# Designing a minibinder against an XRE-family regulator

A histidine, set in a loop just before a proline, marks this site on a Sphingomonadales transcriptional regulator with an XRE-family helix-turn-helix domain. The binder is a helical protein of 92 residues.

Target: MLQIIGATIRRLREQSGLSQEAFAQAADLDRSFYGRVERGTQNIALTTLCIVASSLKVHPSELLADLTNADISKLKPSRRRQNAAK

Starting binder: SDEENIEIAKEVFEQFKERYGEEIELDEDEEEELIKVMAIIVSWIKEYGPEGIARLKRVVELFREQGQDEKDEDLVEKALDLVEDFFENNNQ

Folding the sequences together gives this model.
């Protein structure tokens, strides 16, 4: 889930022409925190999702557009998760 | 306008405090963030109408299903309900 959302956020930010630093500053977010959001390594509070979506000028449902039950199931080839479970 | 949305958000936040203030304690930064989120919800309702509320409710539902942050999800859901009530009461 987080990696798909992060990739969508990155794509939309890149389409807007802003760097990670410029976007984080415009959204009043810590640069390091925002970088982790885009990489999918940061848990995203729903309030943070709303703020990012607003800064991108989209509804937060658009950040979740690539999340379907089928996509979630097929996009989870998590080698890290399986290795950690051993 | 942004000024109008912030004014509505502040009014909704006063209702939030009246209704939930004993149950939920927020520090100064958390209050500022929630007011900002309420103003954002107001802007989406103005742009999309009732559809903006419905779409955000589905987003909340997906986050609850994942169990990311129960307090945060509860805050946004309550904020959404109060903003919705504000517009219903003022639109008659």
């Amino acid at each position: 889930m987080l990696q798909i959302i992060g990739a969508t956020i990155r794509r939309l930010r890149e389409q807007s022409g802003l760097s990670q630093e410029a976007f984080a500053q415009a959204a009043d977010l810590d640069r390091s925190f925002y970088g982790r959001v885009e990489r999918g390594t940061q848990n995203i509070a729903l309030t943070t999702l709303c703020i990012v979506a607003s800064s991108l000028k989209v509804h937060p449902s658009e950040l979740l557009a690539d999340l379907t039950n089928a996509d979630i199931s097929k996009l989870k080839p998590s080698r890290r998760r399986q290795n950690a479970a051993k | 306008s942004d000024e109008e949305n912030i004014e509505i958000a502040k009014e909704v936040f006063e209702q939030f405090k009246e209704r939930y203030g004993e149950e939920i304690e927020l520090d100064e930064d958390e209050e500022e963030e929630l007011i900002k989120v309420m103003a954002i919800i107001v802007s989406w309702i103005k742009e999309y109408g009732p559809e903006g509320i419905a779409r955000l409710k589905r987003v909340v539902e997906l986050f609850r299903e994942q169990g990311q942050d129960e307090k945060d999800e509860d805050l946004v859901e309550k904020a959404l309900d109060l903003v919705e009530d504000f517009f219903e009461n003022n639109n008659q």

Every structure and outcome here is computed from the modelled interface rather than measured. Each step mutates the baseline, the best binder so far, and its mutations carry forward only if it outperforms that baseline.

## The histidine loop and neighbouring helices

Problem 1. Binder W44, in helix 2, contacts target C50, S54, H59 and P60, while L56, in helix 3, grazes C50, H59 and P60. What do W44F and L56V do?

Solution. The pair underperforms in silico. F44 keeps only target H59 and P60, and V56 rests on H59. The smaller ring probably cannot span the surface that tryptophan covers.

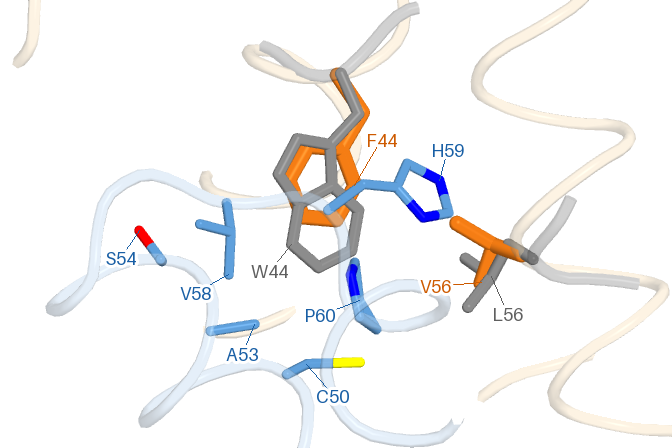
W44F and L56V near target C50, S54, H59 and P60, with old side chains gray, new ones orange and target residues blue. Each close-up shows one of several predicted models, with close polar atoms joined by dashes; the text counts only contacts that most of the models share.

Problem 2. Binder F63 lies against target L46 and L49, and V76, in helix 4, against L46 and T47. How do F63A and V76W fare?

Solution. The predicted effect is strongly negative, and no reliable binding arrangement emerges. Alanine may leave a hydrophobic gap, tryptophan may crowd the target, or both.

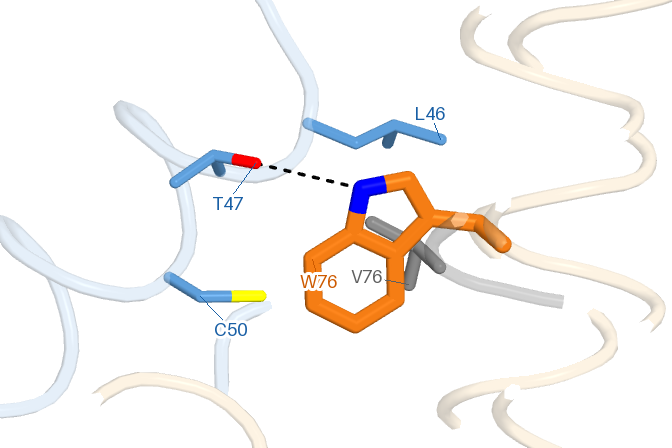
V76W beside target L46, T47 and C50.

Problem 3. Binder K36 grazes target A27, D28 and I51, V59 contacts S61 and L64, and Q66 meets M1. What follows from K36Y, V59T and Q66R?

Solution. This design underperforms in silico. Y36 settles on target I51 and R66 adds a salt bridge to D71, but T59 loses S61. A hydroxyl may suit this partly nonpolar spot poorly, though no mutation is tested alone.

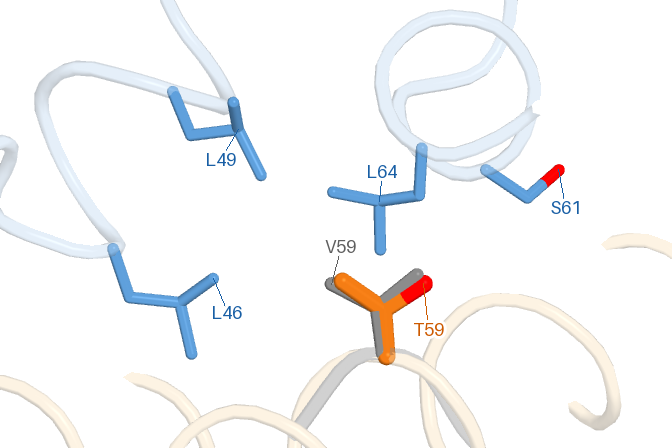
V59T near target S61 and L64, with the old binder laid onto the new pose.

Problem 4. Binder E33 contacts target I51, V37 contacts T47, and V59 contacts S61 and L64. What is the effect of E33D, V37A and V59A?

Solution. It is predicted to be strongly negative, leaving the binder's placement uncertain. Every side chain gets shorter, which plausibly removes too much packing.

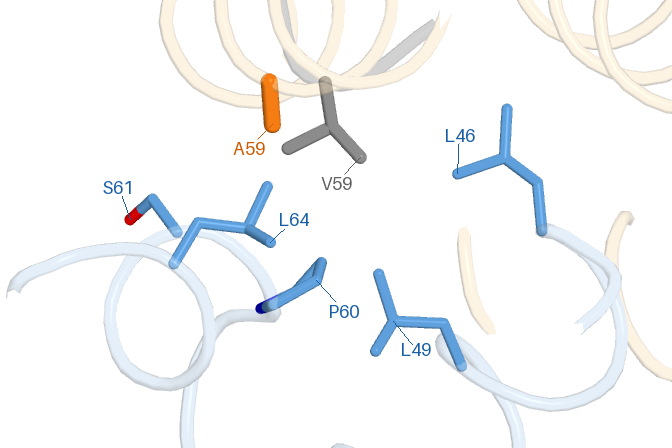
V59A near target P60, S61 and L64.

Problem 5. Binder I40 sits on target I51 and S54, and Q66 on M1. What happens with I40M and Q66M?

Solution. The pair outperforms the baseline in silico by a wide margin and replaces it. M40 adds target C50, while M66 moves to I5 and L75. Binder L56 and V59 also gain target P60, and E73 gains L46. Flexible, nonpolar methionine probably moulds to these surfaces, though the two mutations share the credit.

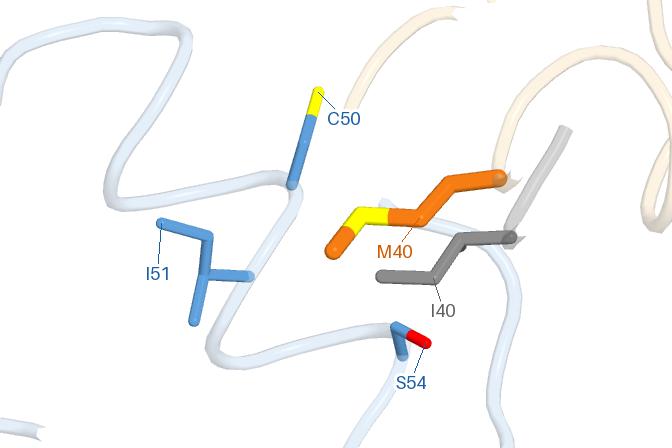
I40M against target C50, I51 and S54.

## The hydrophobic face and its rim

Problem 6. Binder F13, in helix 1, has no lasting target contact, and E65 skims target I72, L75 and K76. Do F13L and E65A matter?

Solution. The predicted effect is neutral. L13 stays out of the interface, A65 rests on target L75, and binder M66 gains target L2. The glutamate's charge appears dispensable.

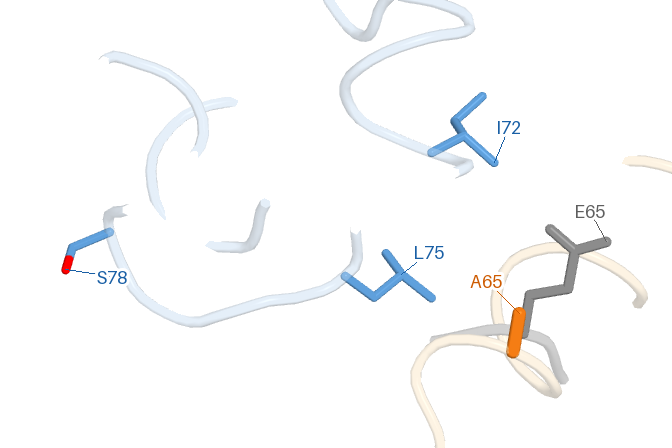
E65A near target I72, L75 and S78.

Problem 7. Binder L56 contacts target H59 and P60, and F63 contacts I44, L46, L49 and L64. Binder D72 lies against target A45, L46 and T47, hydrogen-bonding to the L46 and T47 backbone and to T47's side chain. What do L56R, F63W and D72S do?

Solution. They underperform badly in silico, with no dependable model of the complex. Arginine brings charge into a packed region, tryptophan needs more room, and serine lacks aspartate's reach and charge. Any of these could be responsible.

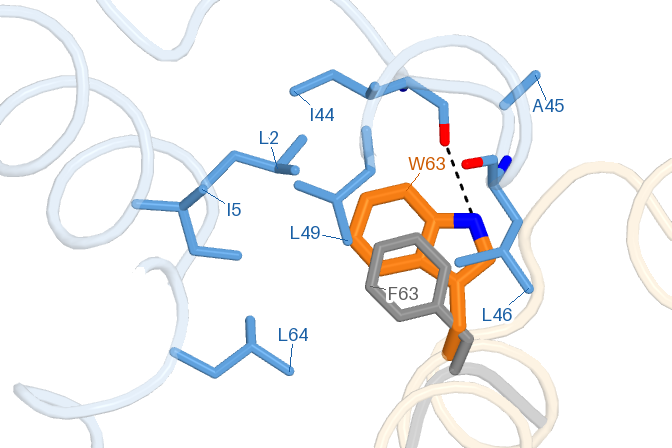
F63W among target I44, L46, L49 and L64.

Problem 8. Binder M40 covers target C50, I51 and S54, E65 skims I72, L75 and K76, and loop residue Q68 hydrogen-bonds to I44's backbone. How do M40I, E65A and Q68A compare?

Solution. The predicted effect is negative. I40 loses target C50, A65 meets L75, and A68 only brushes I44. Binder K36 gains target I51, but W44 loses H59 and L56 loses P60. Since E65A appeared harmless in step 6, suspicion falls on isoleucine's shorter reach or the missing hydrogen bond.

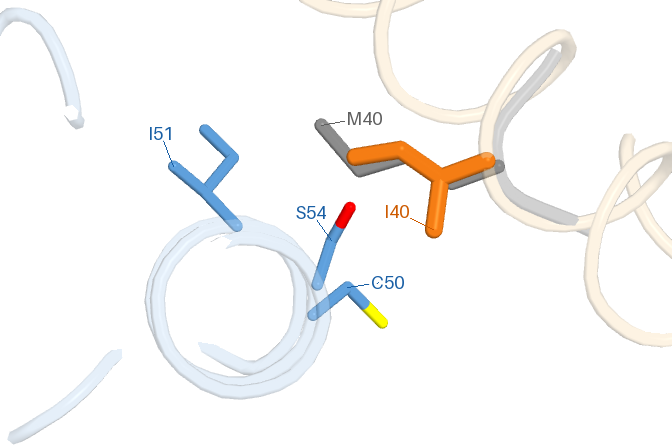
M40I against target C50, I51 and S54.

Problem 9. Binder V37 touches target T47, while F86 and N89, in helix 4, have no lasting target contact. What comes of V37L, F86W and N89K?

Solution. The design outperforms in silico, and all three mutations enter the baseline. L37 trades target T47 for C50, while binder V59 loses target P60. W86 and K89 stay off the interface, so leucine's longer reach is the likeliest explanation, though indirect effects remain possible.

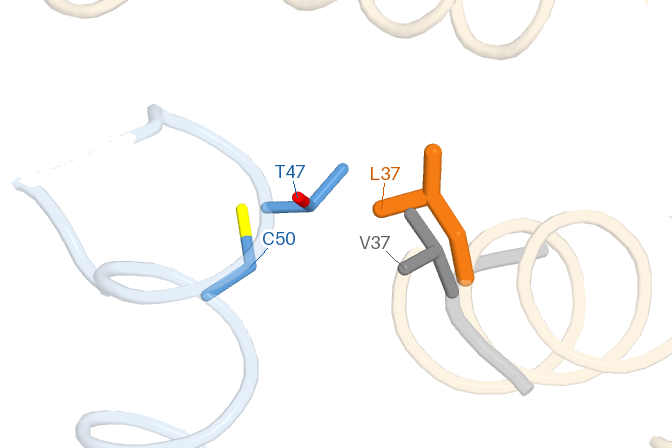
V37L beside target T47 and C50.

## Helices 3 and 4 and the flanking positions

Problem 10. Binder L62 contacts target L64 and I72, Q68 now rests on N43, and E70 grazes R80. What changes with L62I, Q68G and E70P?

Solution. In silico, the design matches the baseline. I62 keeps leucine's partners, while G68 and P70 lose touch with the target. Binder Y48 gains a hydrogen bond to target H59's backbone, V59 regains P60, and D72 loses A45. The contacts at 68 and 70 seem expendable here.

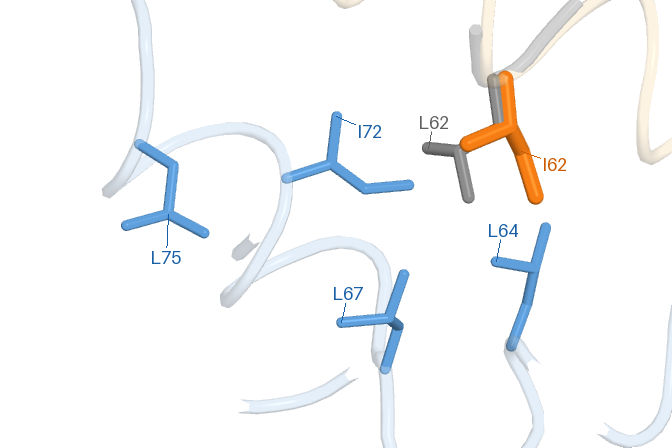
L62I near target L64, L67, I72 and L75.

Problem 11. Binder E70 grazes target R80, and V76 sits on L46. What is predicted for E70Y and V76Y?

Solution. The effect is strongly negative. Y70 lies against target I44 and A45 and hydrogen-bonds to I44's backbone, Y76 adds C50, and binder L56 gains H59. However, binder D72 loses target A45 and its hydrogen bonds to the L46 and T47 backbone. The rings probably displace this anchor, consistent with the poor result when tryptophan occupies 76.

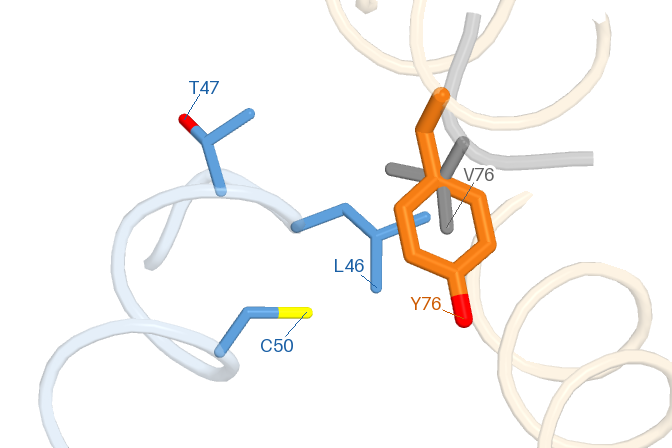
V76Y beside target L46, T47 and C50.

Problem 12. Neither binder S43 nor binder L75 holds a target contact. What do S43G and L75I do?

Solution. The predicted effect is neutral. Both positions remain outside the interface, which probably explains the tolerance, although binder L56 picks up target H59.

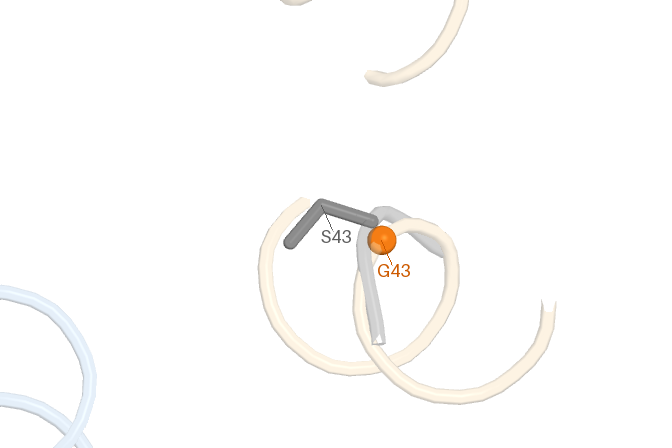
S43G, with no target residue close enough to draw.

## The two ends of helix 3

Problem 13. Binder G52 hydrogen-bonds through its backbone to target H59, and E73 contacts L46. How do G52S and E73V fare?

Solution. They draw level with the baseline in silico. S52 keeps the backbone bond and adds another to target H59, which also gains packing from binder L56 and a bond from Y48 to its backbone. V73 only brushes target L46, so gains and losses might cancel.

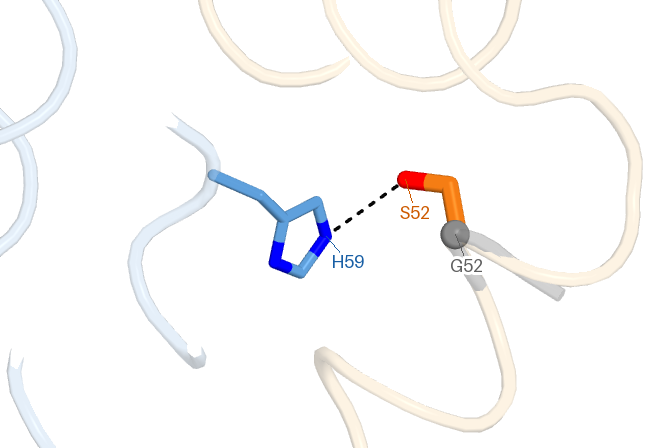
G52S beside target H59.

Problem 14. Binder E18, in helix 1, has no lasting target contact, and G52 bonds to target H59. What about E18A with G52S?

Solution. The predicted effect is again neutral. A18 stays off the interface, and the same H59 contacts appear. With E73 intact, cancellation looks less likely. The added hydrogen bonds may simply replace bonds to water.

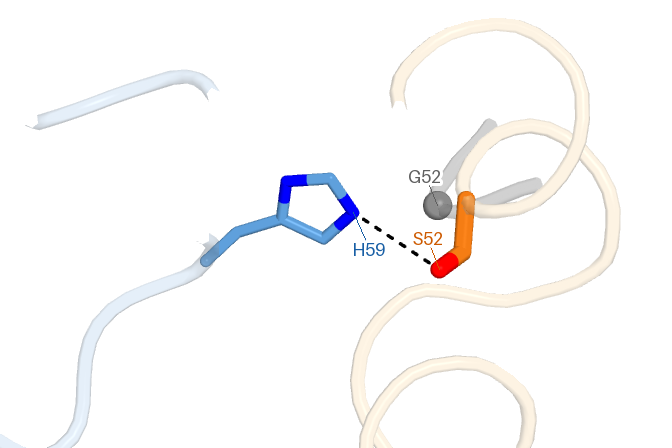
G52S next to target H59.

Problem 15. Binder R64 has no lasting target contact, M66 now lies on target M1 and L75, and Q68 on N43. What do R64M, M66Y and Q68R do?

Solution. The trio underperforms in silico. M64 makes no contact, Y66 keeps methionine's partners, and R68 merely skims target L2 and N43. Binder L62 loses target L64, perhaps because the rigid ring shifts helix 3, but the contacts do not settle the cause.

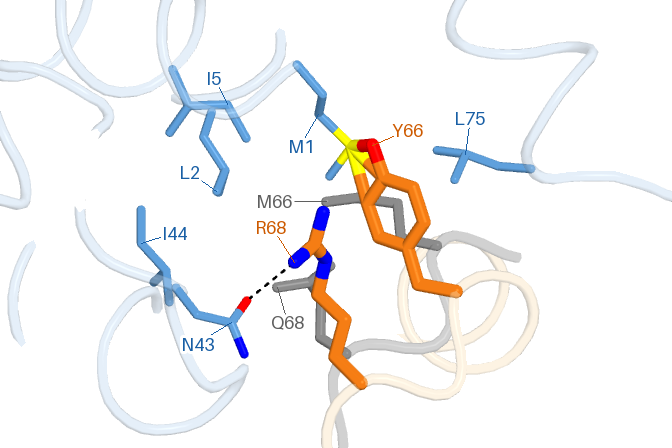
M66Y and Q68R near target M1, L2, N43 and L75.

Problem 16. Binder L56 rests on target P60, and loop residue G67 holds no target contact. What follows from L56F and G67L?

Solution. The predicted effect is strongly negative. F56 adds target C50 and L67 brushes I44, but binder W44 loses target S54 and L62 loses L64. The ring may crowd W44, and the loop may need glycine's flexibility.

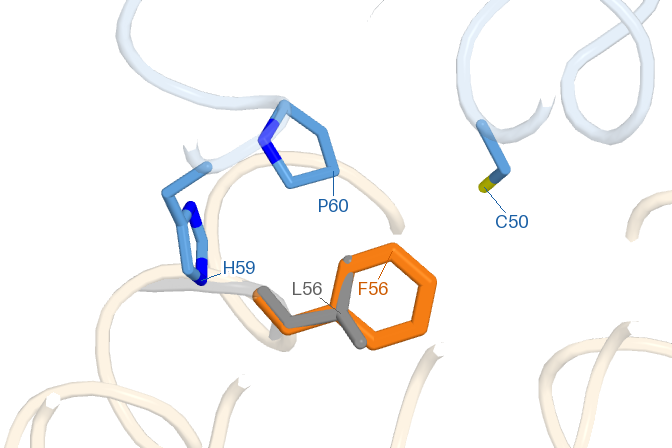
L56F near target C50, H59 and P60.

Problem 17. Binder L56 rests on target P60, Q68 on N43, and E70 grazes R80. How do L56F, Q68N and E70D perform?

Solution. They underperform in silico. F56 again reaches target C50, while N68 and D70 lose contact. Binder V59 gains target P60 and E65 forms a salt bridge with K76, but D72 loses A45 and W44 again loses S54. That repeated loss, with the tolerance at 68 and 70 in step 10, points to crowding by phenylalanine.

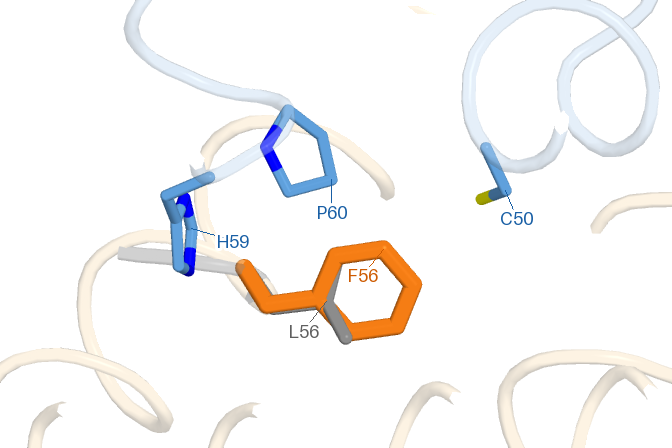
L56F beside target C50, H59 and P60.

## The whole interface

The best design comes from step 9 and carries V37L, I40M, Q66M, F86W and N89K. It far outperforms the start in silico, with a confidently predicted interface.

Final binder: SDEENIEIAKEVFEQFKERYGEEIELDEDEEEELIKLMAMIVSWIKEYGPEGIARLKRVVELFREMGQDEKDEDLVEKALDLVEDWFEKNNQ

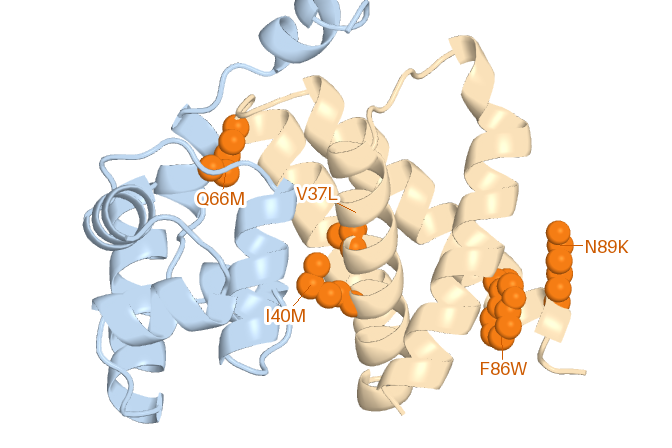
The final complex, with the target pale blue, the binder pale orange and side chains that differ from the start as orange spheres.

The predictions favor a closely fitted hydrophobic surface with a polar anchor. Binder L37, M40 and W44 supply nonpolar reach over target C50, with W44 extending to H59 and P60. Medium-sized L56 suits target P60, while V59, L62 and F63 cover L64, and F63 also meets L46 and L49. Flexible M66 fits target M1 and L75. The anchor is binder D72, hydrogen-bonded to the backbone of target L46 and T47, with compact V76 beside it.

Although the mutations are tested in groups, the predictions argue against aromatic rings at binder positions 56 and 76, resizing F63, shrinking residues 37, 40, 44 or 59, and disturbing D72 or G67. Extra hydrogen bonds to target H59 bring no predicted gain.